Designing a minibinder for a Nocardia DUF3558 domain-containing protein

Target, the Nocardia DUF3558 domain-containing protein (possibly one domain of it): MTALLAGVVAATSISCSGAGDTADTPPVAHPCDIPATALTEAEIALQPLMTEPFGTEFSGWDGCIWKSTAGWYDAAVYFGPSSLDEFQQDPRYQDYRVAGPAMAGDRTALEFGDALDPDRKERCYFGVELPQGMALIWSRLPVGPGGGAAVGDICAEGERVAEVLSSYLPE

Starting binder: MTVRLDIDPDDFDDEDDIIEEAVRQAREQLGDPDFEFDLEVEDLDELDDEWYVIYQQIYDQVRRL

All structures and binding effects here are computed estimates, not measurements.

Problem: With the starting binder as the baseline, what follows from swapping its Arg4 to Thr, Glu42 to Val and Trp51 to Asp?

Solution: The swaps are predicted to destabilize the complex. Thr4 loses arginine's contact with target Thr56, while positions 42 and 51 contribute little before or after. The binder shifts, making some new contacts but breaking Asp49's salt bridge to target Lys67, a possible cost.

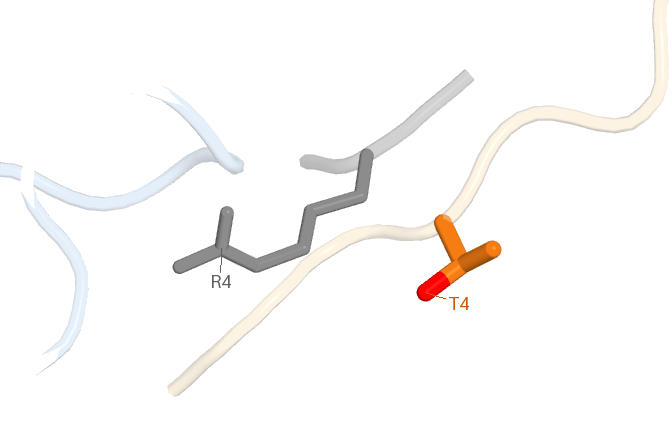
Arg4 to Thr, old binder overlaid on the new pose, with old side chains gray, new ones orange and target residues blue in close-ups, though none is near enough here. Only one of the repeated predictions is pictured each time, with dashes for its possible hydrogen bonds; the discussion ignores those that don't recur across predictions.

Problem: What about Glu40 to Asn, Glu42 to Ser and Val53 to Ile?

Solution: Predicted stability is essentially unchanged, so the baseline stays. Loop positions 40 and 42 remain peripheral. In helix 2, the larger Ile53 keeps valine's contacts with target Leu49 and Met50 and reaches Phe54, without evident benefit.

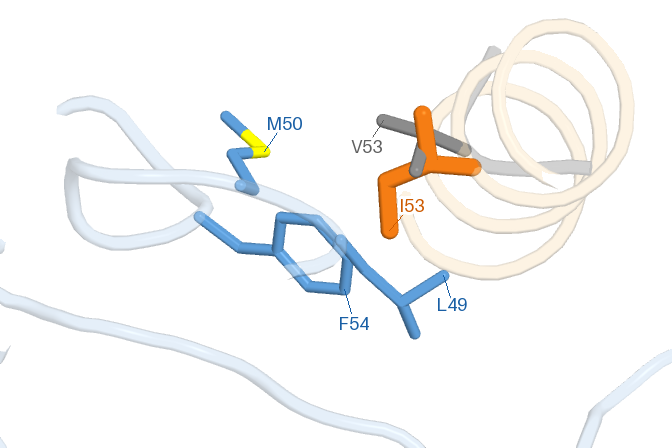
Val53 to Ile, with target Leu49, Met50 and Phe54.

Problem: How does a design with Val41 to Ala, Leu44 to Phe, Tyr52 to Lys and Arg64 to Lys fare?

Solution: It is predicted to destabilize the complex severely, and no reliable pose emerges. In the baseline, Tyr52 rests against target Leu49, Lys67 and Pro142 and hydrogen-bonds to Asp74, while Arg64 pairs with target Asp95 and Asp114. Lysine offers neither the ring nor the broad guanidinium group, which may matter.

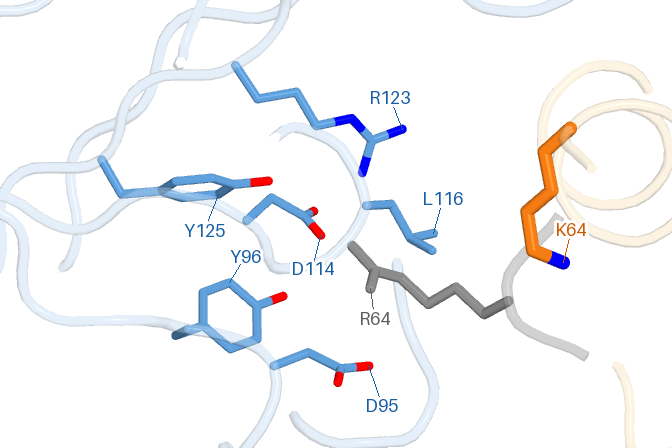
Arg64 to Lys, overlaid on the baseline pose, with target Asp95, Asp114, Leu116 and Arg123.

Problem: What do Met1 to Leu, Leu5 to Trp, Gln56 to His and Gln57 to Met do?

Solution: A large destabilization is predicted, with the binder's placement uncertain. The baseline's Gln56 hydrogen-bonds to the backbone of target Val143, a bond that rigid histidine may not reproduce. Gln57's contacts with target Met50 and Phe54 are also at stake.

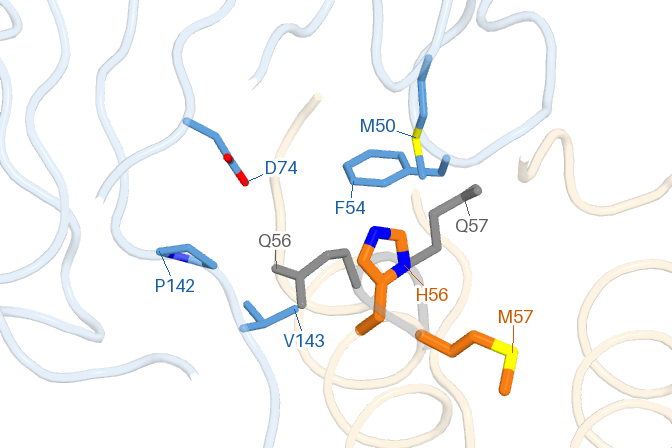
Gln56 to His and Gln57 to Met, with target Met50, Phe54, Pro142 and Val143.

Problem: What happens with Met1 to Gln, Arg4 to Lys, Leu44 to Arg and Tyr59 to Phe?

Solution: These are predicted to destabilize the complex greatly, leaving no trustworthy pose. Leu44 and Tyr59 normally lie against target Gly144 and Pro145. Arginine brings charge to that uncharged loop and phenylalanine removes a hydroxyl, but their effects cannot be separated.

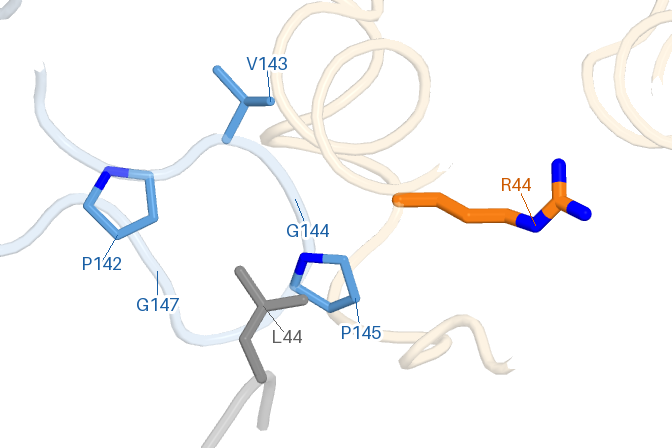
Leu44 to Arg, overlaid on the baseline pose, with target Val143, Gly144 and Pro145.

Problem: How do Arg4 to Leu, Glu42 to Asn, Gln57 to Gly and Arg63 to Ser affect stability?

Solution: The complex is predicted to be far less stable, and its arrangement is unresolved. Serine is probably too short to replace Arg63's salt bridge with target Glu122 and hydrogen bond to the Leu116 backbone. Glycine may also loosen helix 2.

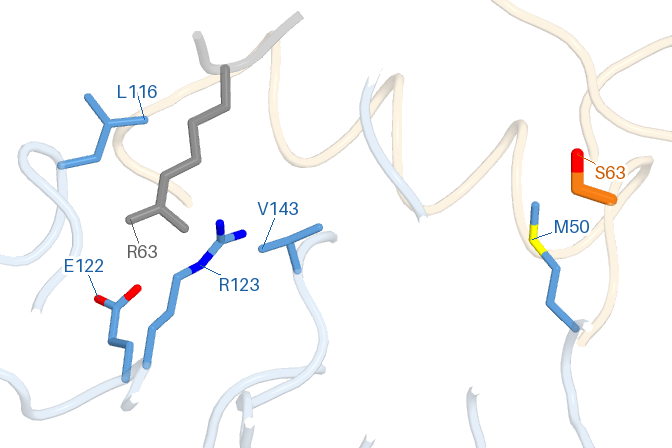
Arg63 to Ser, overlaid on the baseline pose, with target Leu116, Glu122 and Arg123.

Problem: What results from Asp49 to Trp, Gln56 to Leu, Gln57 to Phe and Tyr59 to Ala?

Solution: Strong destabilization is predicted, without a dependable pose. These hydrophobic side chains cannot supply Asp49's salt bridge to target Lys67 or Gln56's hydrogen bond, and alanine offers little of Tyr59's surface for target Val143.

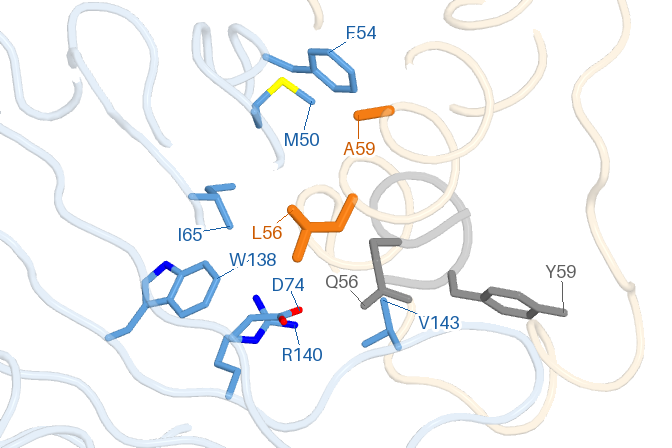
Gln56 to Leu and Tyr59 to Ala, with target Phe54, Arg140 and Val143.

Problem: What about Arg4 to Thr, Glu40 to Asp, Glu42 to Val and Trp51 to Asp?

Solution: This combination is predicted to stabilize the complex and becomes the baseline. Thr4 keeps arginine's contact with target Thr56, and Asp49's salt bridge survives, although Gln56 leaves target Phe54. Only Glu40 to Asp distinguishes this from the first design, yet neither residue steadily touches the target, so the contacts leave its effect unexplained.

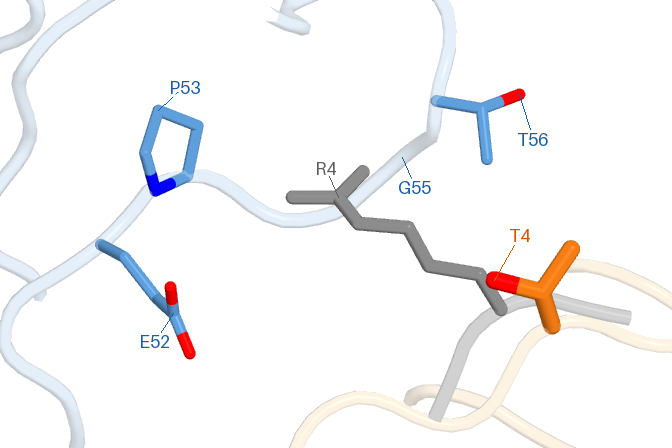
Arg4 to Thr, with target Glu52, Pro53, Gly55 and Thr56.

Problem: From this baseline, what do Val42 to Asn, Gln56 to His and Asp60 to Leu do?

Solution: They are predicted to destabilize the complex sharply, and no pose is convincing. Leucine cannot form Asp60's salt bridge with target Arg123, and histidine again puts Gln56's hydrogen bond at risk.

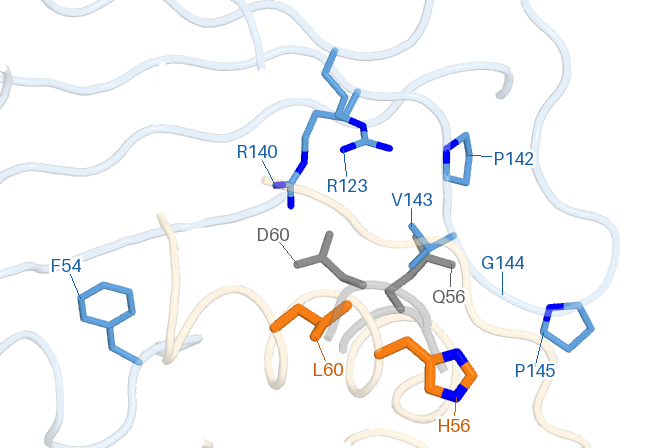
Gln56 to His and Asp60 to Leu, with target Arg123, Pro142 and Val143.

Problem: How does a design with Asp43 to Glu, Leu44 to Lys and Gln57 to Glu compare?

Solution: It is predicted to destabilize the complex considerably. Lys44 trades leucine's contact with target Gly147 for backbone hydrogen bonds to Val143 and Pro145, and Glu57 adds a salt bridge to target Arg140. However, the binder shifts, separating Thr4 from target Thr56 and breaking Asp49's salt bridge. The new bonds apparently fail to compensate.

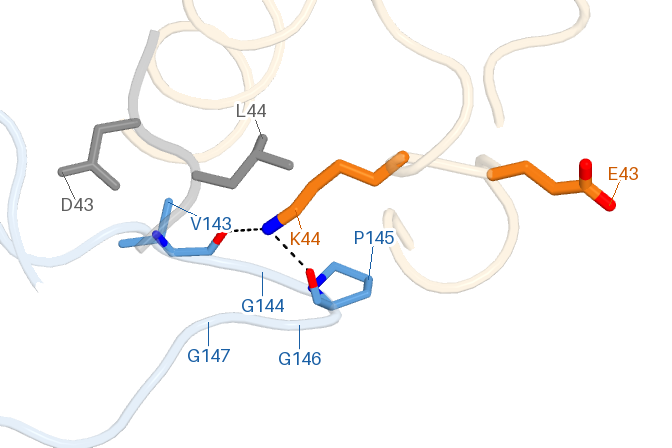
Leu44 to Lys and Asp43 to Glu, old binder overlaid on the new pose, with target Val143 through Gly147.

Problem: What follows from Asp43 to Met, Tyr52 to Val and Gln56 to Glu?

Solution: The prediction is a major destabilization with no settled pose. Valine lacks Tyr52's reach and its hydroxyl for target Asp74. Charged glutamate, unlike Gln56, cannot donate a side-chain hydrogen bond. Both losses could contribute.

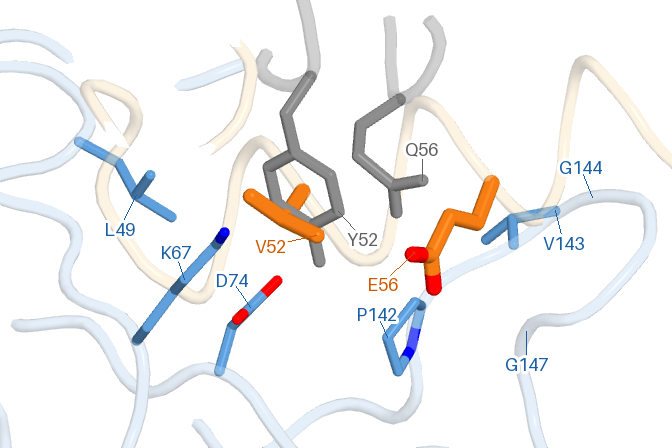
Tyr52 to Val and Gln56 to Glu, overlaid on the baseline pose, with target Lys67, Asp74, Pro142 and Val143.

Problem: What do Val42 to Glu, Tyr52 to Phe and Val53 to Leu do?

Solution: Together they are predicted to destabilize the complex heavily. In a shifted pose, Phe52 keeps target Pro142 and reaches Gly146 but loses Leu49, Lys67 and the hydrogen bond to Asp74. Leu53 adds target Met50 and Ile65. Tyrosine's hydroxyl may help position the helix, though it is not tested alone.

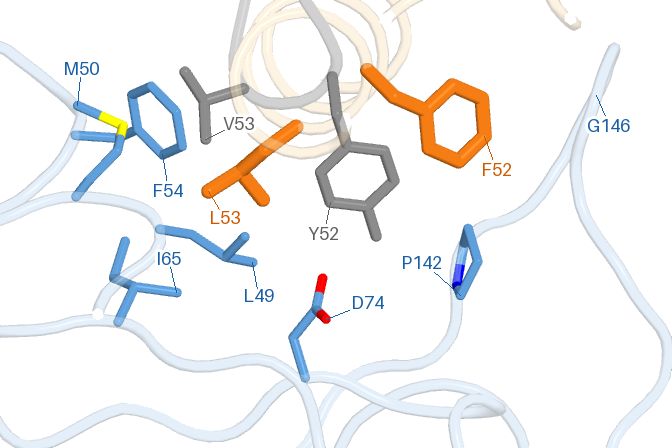
Tyr52 to Phe and Val53 to Leu, with target Leu49, Ile65, Asp74 and Pro142.

Problem: What about Thr4 to Arg, Asp10 to Ala, Val53 to Leu and Gln57 to Lys?

Solution: Here the predicted destabilization is large. Leu53 adds target Met50 and Lys57 retains target Phe54, but Arg4 loses target Thr56 and Asp49's salt bridge disappears. Extra hydrophobic contact seems not to offset these losses.

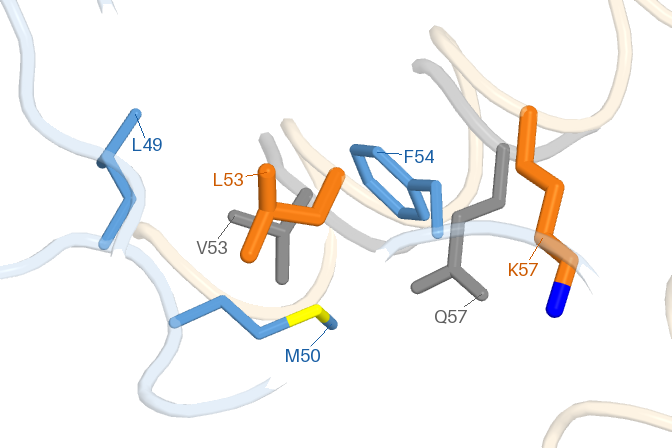
Val53 to Leu and Gln57 to Lys, with target Leu49, Met50 and Phe54.

Problem: What happens with Val42 to Ile, Gln56 to Lys, Tyr59 to Lys and Asp60 to Thr?

Solution: The swaps are predicted to destabilize the complex drastically, leaving the pose in doubt. They remove the acid paired with target Arg123 and add positive charges nearby, plausibly causing repulsion. Tyr59's ring against target Val143 is also gone.

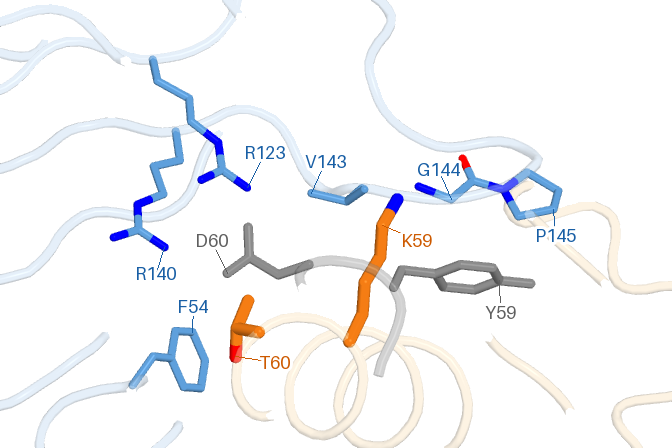
Tyr59 to Lys and Asp60 to Thr, overlaid on the baseline pose, with target Arg123, Arg140 and Val143.

Problem: How do Leu44 to Val, Tyr59 to Ile and Arg64 to Tyr fare?

Solution: This design is predicted to destabilize the complex. Tyr64 hydrogen-bonds to target Asp114 but gives up arginine's salt bridges to it and Asp95, a likely cost. Ile59 keeps target Val143 while losing Gly144 and Pro145, which Val44 now contacts.

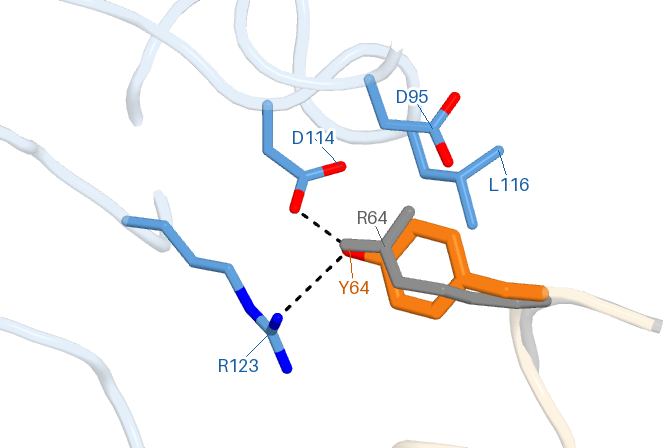
Arg64 to Tyr, with target Asp95, Asp114, Leu116 and Arg123.

Problem: What results from Ile19 to Val in helix 1, Val41 to Asp in the loop and Val62 to Ile in helix 2?

Solution: They are predicted to stabilize the complex and are carried forward. None of the new residues steadily touches the target. Val42 now meets target Pro145 as Tyr59 leaves it, and Leu44 meets target Gly144, suggesting an indirect adjustment of the binder's loop.

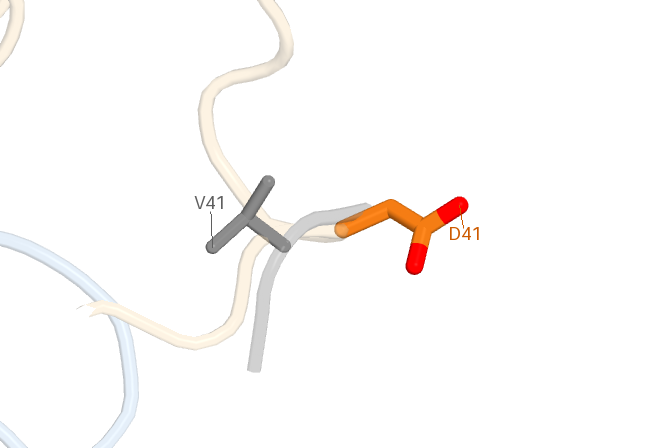
Val41 to Asp, with no target residue near enough to draw.

That last design is the best overall, with a confidently modelled interface and a predicted complex far more stable than the starting one: MTVTLDIDPDDFDDEDDIVEEAVRQAREQLGDPDFEFDLDDVDLDELDDEDYVIYQQIYDQIRRL

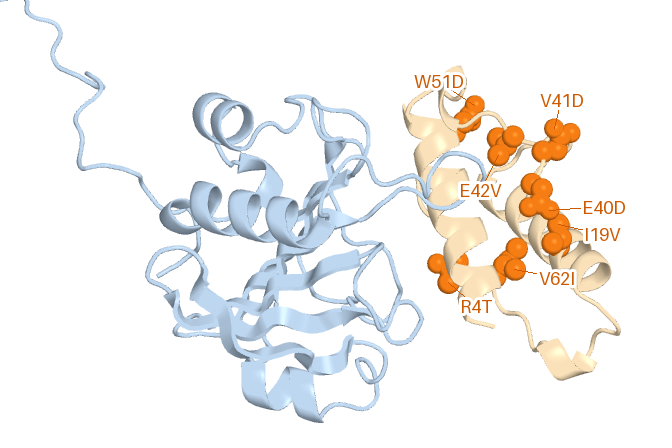
The final complex, target pale blue and binder pale orange, with side chains that differ from the start as orange spheres.

The predictions favor preserving the contact face of the binder's helix 2. It needs acids at 49 and 60 for target Lys67 and Arg123, tyrosine at 52 for target Asp74, and glutamine at 56 for the target's Val143 backbone. Arginines at 63 and 64 suit target Glu122, Asp95 and Asp114. Binder Val53 and Gln57 cover target Phe54, while Val42, Leu44 and Tyr59 offer uncharged surfaces to the target's Val143 to Pro145 loop.

The predictions disfavor trading these hydrogen bonds and salt bridges for hydrophobic bulk, or placing positive charge at binder position 44. Both gains come from swaps outside the main contacts, though with swaps always grouped, these preferences remain inferences.